Editing a nanobody against glucans biosynthesis protein G

Target, glucans biosynthesis protein G from Enterobacteriaceae: MRRITLTLCRPAVLPATSSNRNLIRQPDGTIAFIVDFTGAEMKKLPADTPVTAQASIGDNAEIVENTVRYNPVTKGWRMILRVKVKDPKKTTDMRAALVNTDQTLSETWSYQLPANE

Starting nanobody (VHH): QVQLVESGGGLVQAGGSLRLSCAASGSIYIMDYMGWYRQAPGKQRDFLAVIDIDGGTDYADSVKGRFTISRDNAKNTAYLQMNSLKVEDTAVYYCAADDYYYDYGYYWGQGTQVTVSS

A model of the two together, with the target as the first chain:
């Protein structure tokens, strides 16, 4: 298993379910990236550690949600980075790392969203 | 709602083997991470193993080499093969899983008892 689990693109747009669940994700046209971070040293941190994400994104998009929450399944943290793309015919670059105040906790996650995504 | 149902626990002699199963129901989507924990009386719930959707695994040092986590995505089920069991492996074993389709939540099973006798 990777020490930093990367989810490169998990669009929130889902087909309609055949059951009683409505998975309406990103109805406003934004894209959510769900990225799980874990590792041997990260597993030692208390679950209530105030972990946040330092994220940056290129000029073709803006970050509209940047939240981090503890994931007890992995003993790690899950970042939800939701972005709004300006021009879908251009690529979009983004980066993030998890921090506790000034302490870097993870390697840098980076991703280039292809055009037309 | 997603529900996790563990099975396969029981009484086994030291040196023996057991295979635990954890089936996720109530979702048409495959769980993201699935993992196993255990809790002995009077102790904290301890991490044992986790498996990602692509089959990547990680283990606690205390069980590495003896326990193997696997999954069957078609059945939305995770397994824990426990070999060379010791008396100190006696505990309630819990399955955990998360998703990324509903509300990014996580779920726990009710637990299954494993008792290892000498």
């Amino acid at each position: 298993m990777r020490r930093i689990t990367l989810t490169l693109c998990r669009p929130a747009v889902l087909p309609a379910t055949s059951s009683n669940r409505n998975l309406i994700r990103q109805p406003d046209g934004t894209i959510a990236f769900i990225v799980d971070f874990t590792g041997a040293e990260m597993k030692k941190l208390p679950a209530d550690t105030p972990v946040t994400a330092q994220a940056s994104i290129g000029d073709n998009a803006e970050i509209v949600e940047n939240t981090v929450r503890y994931n007890p399944v992995t003993k790690g943290w899950r970042m939800i980075l939701r972005v709004k793309v300006k021009d879908p015919k251009k690529t979009t670059d983004m980066r993030a790392a998890l921090v506790n105040t000034d302490q870097t906790l993870s390697e840098t996650w980076s991703y280039q969203l292809p055009a037309n995504e | 709602q997603v529900q996790l149902v563990e099975s396969g626990g029981g009484l086994v002699q030291a040196g023996g083997s057991l295979r635990l199963s954890c089936a996720a129901s109530g979702s048409i989507y495959i769980m993201d991470y699935m993992g196993w924990y255990r809790q002995a009386p009077g102790k904290q719930r301890d991490f044992l193993a986790v498996i990602d959707i692509d089959g990547g695994t990680d283990y606690a040092d205390s069980v590495k080499g003896r326990f193997t986590i696997s999954r069957d995505n078609a059945k939305n089920t995770a397994y824990l093969q426990m070999n060379s069991l010791k008396v100190e492996d006696t505990a309630v074993y819990y399955c955990a899983a998360d998703d990324y389709y509903y509300d990014y939540g996580y779920y726990w099973g009710q637990g299954t008892q494993v008792t290892v006798s000498s």

The site lies mostly on the target's strands, where nonpolar Ile24, Ala32, Ile34 and Ile80 mix with charged Asp36, Glu65, Arg69 and Arg78. It also takes in a loop carrying Pro72, Val73 and Thr74, and the helical residues Arg21, Asn22 and Lys43. Numbering is sequential along each chain and follows no antibody scheme.

All structures and binding outcomes here are computed, and none was measured in an experiment. Each trial edits the working design, the best binder so far. At first this is the starting nanobody, which has no reliable placement on the target.

Problem 1. What happens on changing Tyr33 to His in the binder's CDR1?

Solution. Predicted affinity is far higher. The binder now takes up a defined position, with His33 against target Asp36 and Thr74. A smaller, more polar ring may suit these polar neighbours better. His33 enters the working design.

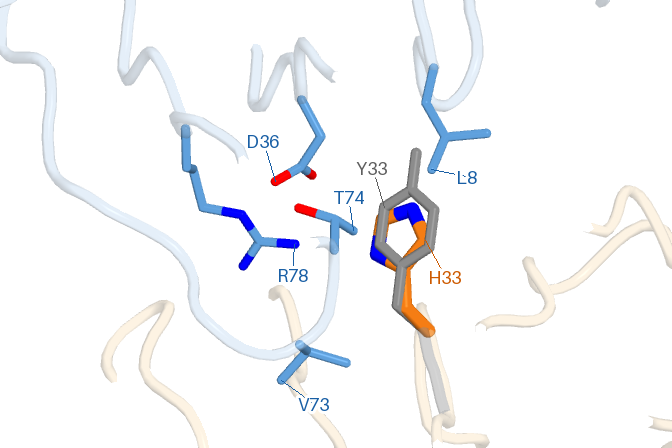
Tyr33 to His with target Asp36, Thr74 and Arg78; close-ups show the old side chain in gray, the new in orange and target residues in blue. Throughout, dashed lines are the polar contacts of just the one model drawn; a bond that most other predictions lack is treated as absent in the text.

Problem 2. How does the binder fare with Ile53 to Val in CDR2, plus Tyr104 to Ile and Tyr106 to Arg in CDR3?

Solution. It is predicted to bind far more weakly and can no longer be placed reliably. Previously, Ile53 touched target Arg10 and Tyr106 touched target Pro72, while Tyr104 lay on target Ile34 and Ile80 and hydrogen-bonded to Gln26 and Arg78. The blame cannot be divided, and all three edits are dropped.

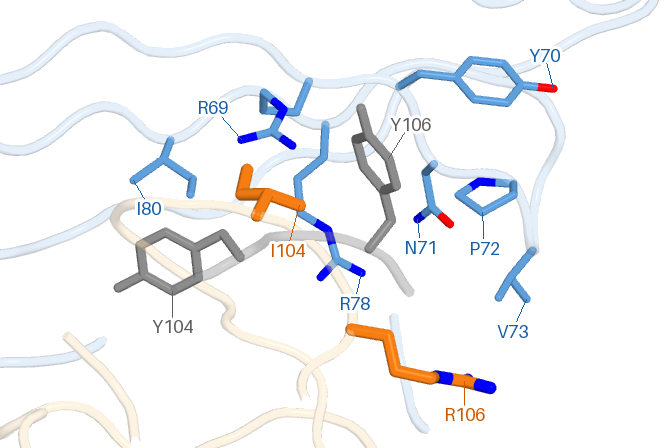
Tyr104 to Ile and Tyr106 to Arg, with target Pro72, Arg78 and Ile80.

Problem 3. What does Tyr106 to Asn do on its own?

Solution. Predicted affinity is about the same. Asn106 rests against target Pro72 as tyrosine did, which suggests that this contact does not need a ring. The working design keeps Tyr106.

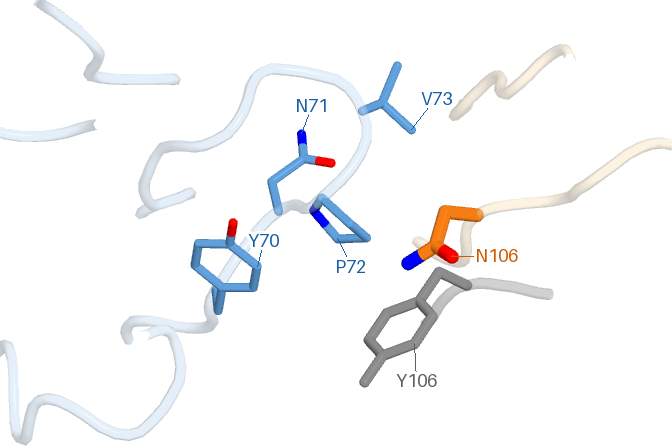
Tyr106 to Asn beside target Tyr70 through Val73.

Problem 4. What follows from Ile30 to Ser and His33 to Tyr in CDR1, together with Ile53 to Glu?

Solution. The variant underperforms in silico and is set aside. Binder position 30 has no lasting contact either way, and Tyr33 meets target Asp36 and Thr74 as histidine did. Position 53 trades target Arg10 for a salt bridge with Arg21. The binder shifts, and its Tyr104 leaves target Ile34 and leans on Arg78. Given the first trial, losing His33 is a plausible cause, though it is not isolated here.

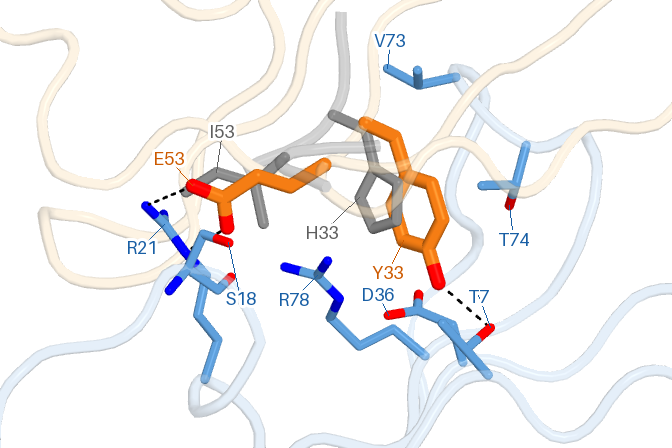
His33 to Tyr and Ile53 to Glu, with target Arg21, Asp36 and Thr74.

Problem 5. What is the effect of His33 to Asn, Asp52 to Trp and Asp99 to Ser, one edit in each CDR?

Solution. The modelled interface deteriorates, so none is kept. Asn33 and binder Tyr100 gain hydrogen bonds to target Asp36, and Trp52 reaches target Thr38. However, target Arg78 loses its backbone hydrogen bond with binder position 99 and its salt bridge with binder Asp32, and Tyr100 leaves target Ile24. These losses may outweigh the gains.

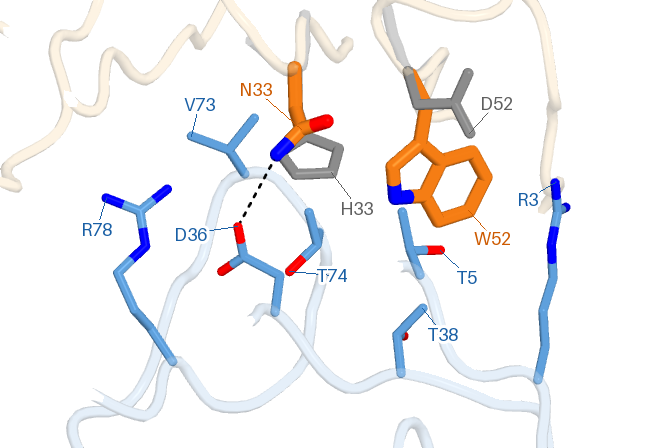
His33 to Asn and Asp52 to Trp, with target Asp36, Thr38 and Arg78.

Problem 6. How do His33 to Arg, Tyr100 to Arg and Tyr106 to Arg perform together?

Solution. Predicted affinity is much lower, and no dependable arrangement emerges. The old rings covered target Asp36 and Thr74, Ile24 and Ile34, and Pro72, respectively. Three added positive charges may be unwelcome at a site already rich in arginine. The working design stands.

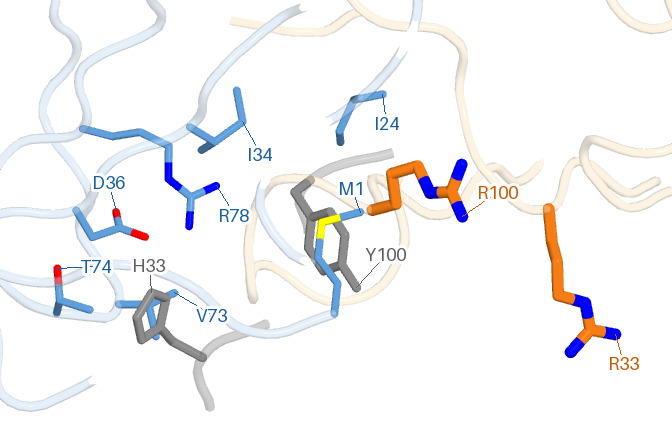
Tyr100 to Arg and His33 to Arg, with target Ile24, Ile34, Asp36 and Arg78.

Problem 7. What comes of Ala97 to Ile, Asp98 to Met and Tyr100 to Met, all in CDR3?

Solution. The binder underperforms badly in silico, with no settled position, and the edits are discarded. Ala97 only grazed target Val73, and Tyr100 lay on target Ile24 and Ile34. Asp98 made a hydrogen bond to target Asn71 and a salt bridge with Arg78. Methionine cannot replace that charge pairing, which is one possible cause.

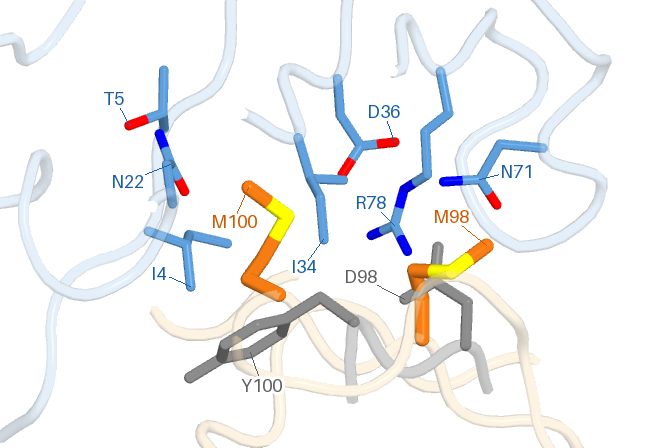
Tyr100 to Met and Asp98 to Met, with target Ile34, Asn71 and Arg78.

Problem 8. What happens with Tyr100 to Leu alone?

Solution. The binder is predicted to bind more tightly. Leu100 keeps the contact with target Ile34 and gives up the one with Ile24. A nonpolar side chain suits isoleucine, but the contacts alone do not explain the gain. Leu100 joins His33 in the working design.

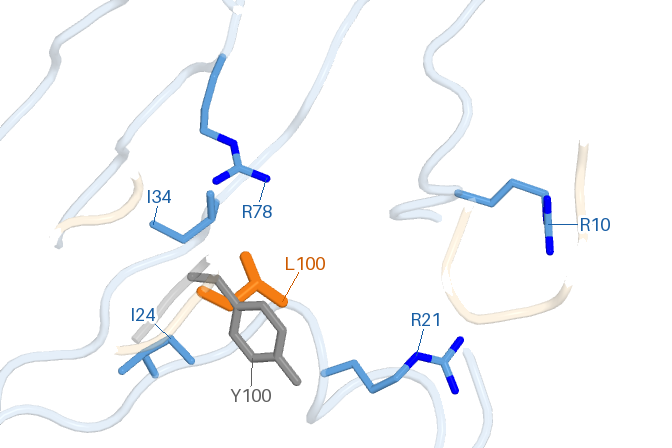
Tyr100 to Leu, with target Arg21, Ile24 and Ile34.

Problem 9. How does Ile53 to Trp in CDR2 affect the design?

Solution. Predicted binding is essentially unchanged. Isoleucine only brushes target Arg21, whereas the larger tryptophan lies against it. The added contact brings no evident benefit, and Ile53 stays.

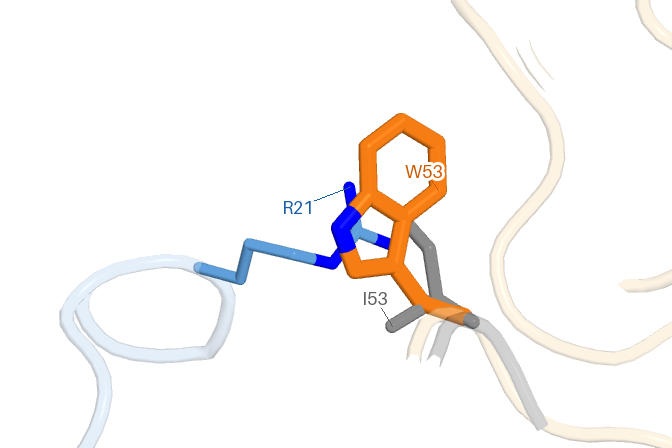
Ile53 to Trp beside target Arg21.

Problem 10. What does Leu100 to Pro do?

Solution. The modelled interface deteriorates sharply. Leucine sat against target Ile34, but proline only skims it, along with Asn22, Ile24 and Arg78. Binder Tyr104 also loses its backbone hydrogen bond to target Arg78, suggesting that proline's restricted backbone distorts CDR3. Leu100 is retained.

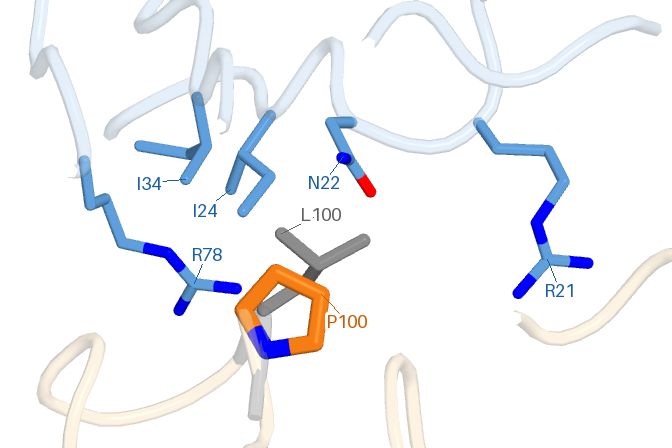
Leu100 to Pro, with target Asn22, Ile24, Ile34 and Arg78.

Problem 11. What is the result of Tyr101 to Pro, one step along CDR3?

Solution. Predicted affinity is far lower, so Tyr101 stays. The tyrosine has no persistent target contact here, and proline just grazes target Ile34. Yet the binder shifts, and target Arg78 loses its packing with binder Asp98 and its backbone hydrogen bond with binder Tyr104. A residue can apparently matter through loop shape even when it touches little.

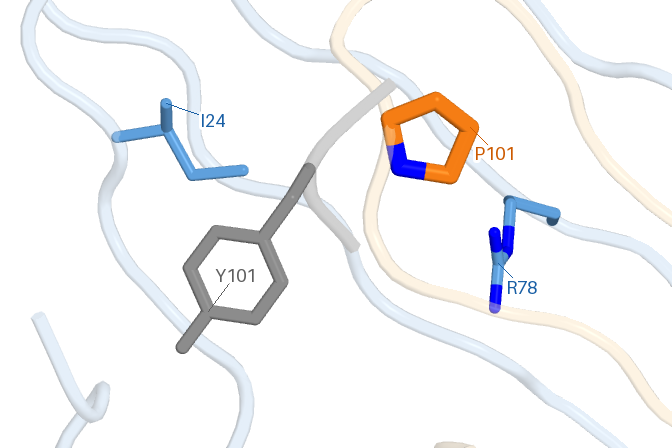
Tyr101 to Pro, with target Ile24 and Arg78.

Problem 12. How do Leu100 to Trp, Tyr104 to Phe and Gly105 to Gln fare in CDR3?

Solution. This variant is predicted to bind more weakly and is not kept. Trp100 makes only glancing contacts, and Gln105 loses glycine's faint touch on target Arg78. Phe104 lacks the hydroxyl of tyrosine and loses the hydrogen bond to target Gln26. It leaves target Ile24, Ile34 and Ile80 to lie on Arg69 and Arg78, and its backbone bond moves from Arg78 to Arg69. Poorer coverage of the nonpolar patch may explain the combined result.

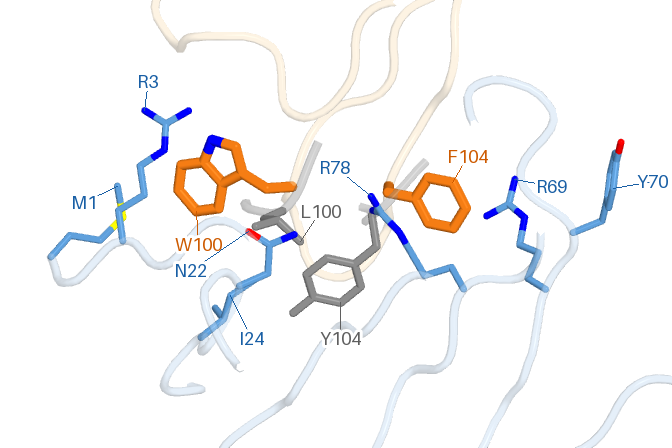
Tyr104 to Phe and Leu100 to Trp, with target Ile24, Arg69 and Arg78.

Problem 13. What follows from Tyr106 to Asp?

Solution. The edit underperforms by a wide margin in silico and is dropped. Tyrosine rested on target Pro72, while the aspartate variant has no trustworthy placement. Since similarly sized asparagine is tolerated, the likely difficulty is a negative charge beside the target's nonpolar Pro72 and Val73.

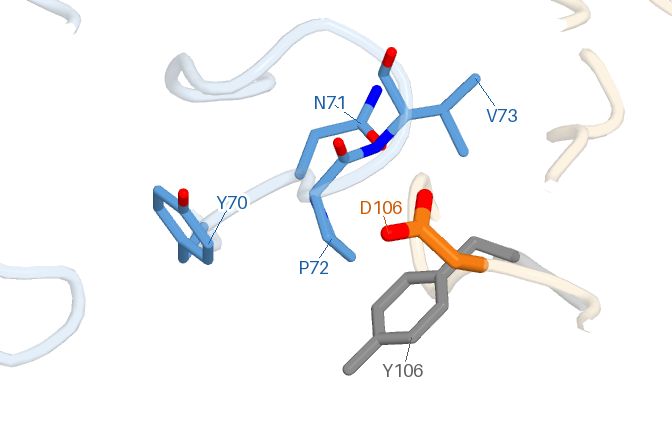
Tyr106 to Asp, overlaid on the earlier pose, with target Tyr70 through Val73.

Problem 14. What happens with Asp103 to Tyr, Gly105 to Phe and Tyr106 to Phe in CDR3?

Solution. The modelled interface improves, and all three edits enter the working design. Asp103 made a backbone hydrogen bond to target Arg69. In a shifted pose, Tyr103 covers target Ala32, Ile34 and Ile80 and makes a backbone bond to Arg78. Binder Tyr104 gives up Ile34 and its own bond to Arg78, gaining a hydrogen bond to target Glu65 and packing with Arg69. Phe106 extends from target Pro72 to Tyr70, Asn71, Val73 and Arg78, while Phe105 has no lasting contact. This trial alone cannot apportion the credit.

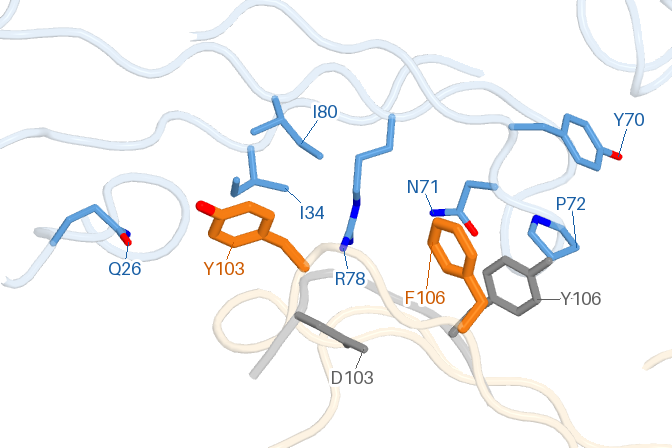
Tyr106 to Phe and Asp103 to Tyr, with target Ile34, Pro72, Arg78 and Ile80.

Problem 15. What does the reversal Phe106 to Tyr do?

Solution. The two designs perform about equally in silico. Tyr106 still lies on target Asn71, Pro72 and Val73, loses contact with Arg78 and hydrogen-bonds to the backbone of Tyr70. Either ring seems to serve, so this position is unlikely to explain the preceding gain. Phe106 remains.

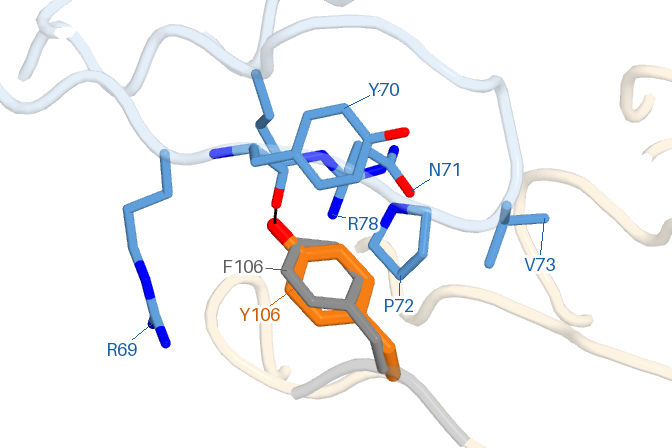
Phe106 to Tyr, with target Tyr70 through Val73 and Arg78.

Problem 16. What does the reversal Tyr103 to Asp do?

Solution. Predicted affinity is lower. Aspartate abandons target Ala32, Ile34 and Ile80 and scarcely reaches Arg69. The binder shifts, and its Tyr102 picks up target Gln26, Ala32 and Glu65, while its Asp98, Tyr101 and Tyr104 lose contacts. This single edit shows that Tyr103 contributes, probably because a ring suits the nonpolar patch better than a charge. Tyr103 is kept.

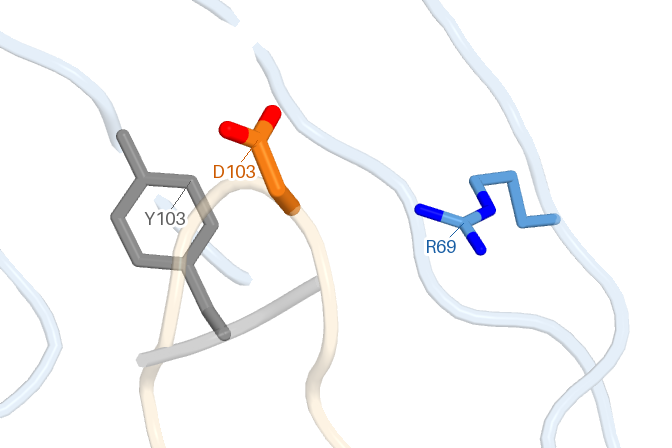
Tyr103 to Asp, with the old binder overlaid on the new pose, beside target Arg69.

Problem 17. How does the binder respond to Asp98 to Glu in CDR3?

Solution. It is predicted to bind much more weakly, so Asp98 stays. Glutamate preserves the hydrogen bond to target Asn71 and the salt bridge with Arg78, but no longer lies against that arginine. Binder Asp99 loses its backbone bond to the same residue, and binder Ile53 and Leu100 leave target Arg21. The extra methylene may displace the surrounding interface despite conserving the charge.

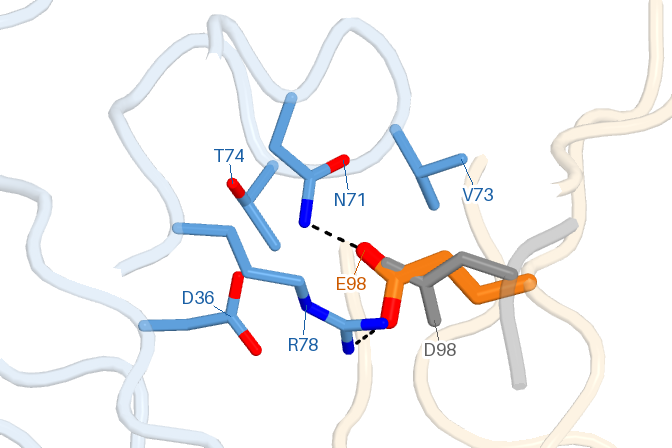
Asp98 to Glu, with target Asp36, Asn71, Val73 and Arg78.

Problem 18. What is the effect of Tyr101 to Gly?

Solution. Predicted affinity falls steeply, and the binder's position becomes uncertain. In the working design, Tyr101 now rests on target Ile24. Glycine removes that side chain and may make CDR3 too flexible, which would fit the sensitivity to loop shape suggested by proline. Tyr101 is retained.

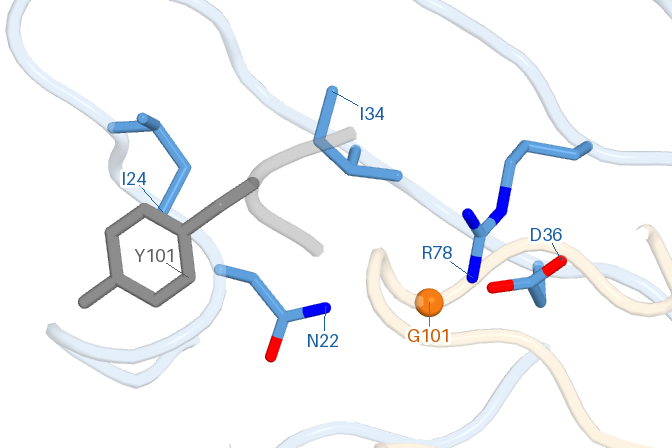
Tyr101 to Gly, overlaid on the earlier pose, with target Ile24, Ile34 and Arg78.

Problem 19. What comes of Leu100 to Phe?

Solution. Predicted affinity holds roughly level. Phenylalanine keeps leucine's contacts with target Arg21, Asn22 and Ile34 and adds Leu23 and Ile24. Binder Tyr103 also reaches target Ile24, but binder Asp54 loses its salt bridge with target Arg21. The gains and loss may cancel, and Leu100 stays.

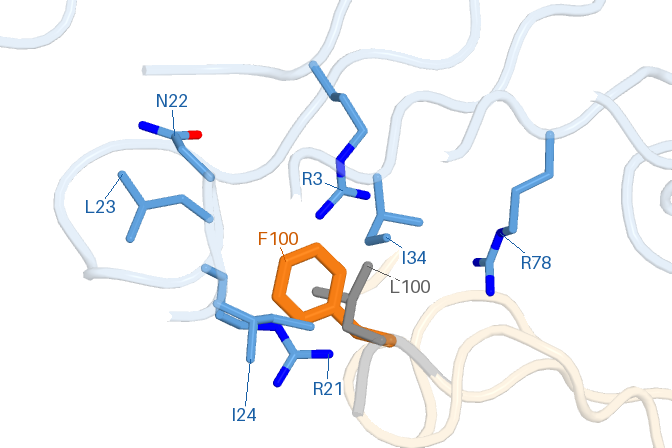
Leu100 to Phe, with target Arg21 through Ile24 and Ile34.

The best design overall comes from trial 14 and far outperforms the start in silico. It carries Tyr33 to His, Tyr100 to Leu, Asp103 to Tyr, Gly105 to Phe and Tyr106 to Phe, and its interface is predicted with confidence.

Final nanobody: QVQLVESGGGLVQAGGSLRLSCAASGSIYIMDHMGWYRQAPGKQRDFLAVIDIDGGTDYADSVKGRFTISRDNAKNTAYLQMNSLKVEDTAVYYCAADDLYYYYFFYWGQGTQVTVSS

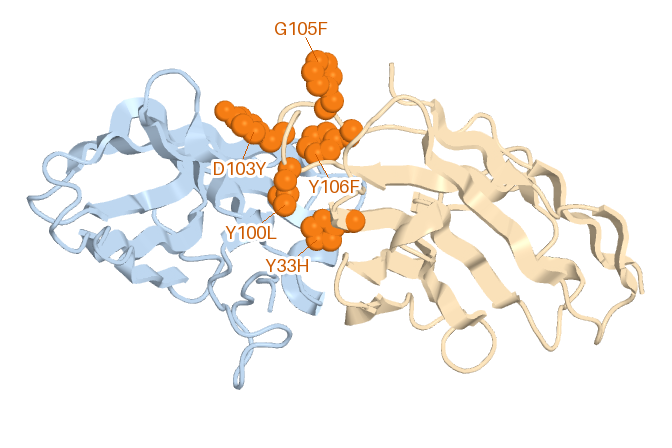
The whole final complex, with the target pale blue, the binder pale orange and side chains that differ from the start as orange spheres.

The predictions favor a binder that surrounds target Arg78, with salt bridges from Asp32 and Asp98 and backbone hydrogen bonds from Asp99 and Tyr103. At binder position 98 they strongly prefer the shorter acid. Over the target's nonpolar strand patch, they favor tyrosine at 103, leucine or phenylalanine at 100, and keeping Tyr101. Beside target Asp36 and Thr74, they prefer histidine at 33.

Binder position 106 accepts an uncharged side chain against target Pro72, which framework Tyr37 and Trp108 also touch. Binder Tyr104 bonds to target Glu65 and Arg69, and binder Asp54 and Asp58 pair with target Arg21 and Lys43, though no single edit tests these contacts. The predictions argue against proline at 100 or 101, glycine at 101, glutamate at 98, aspartate at 103 or 106, and adding several arginines at once.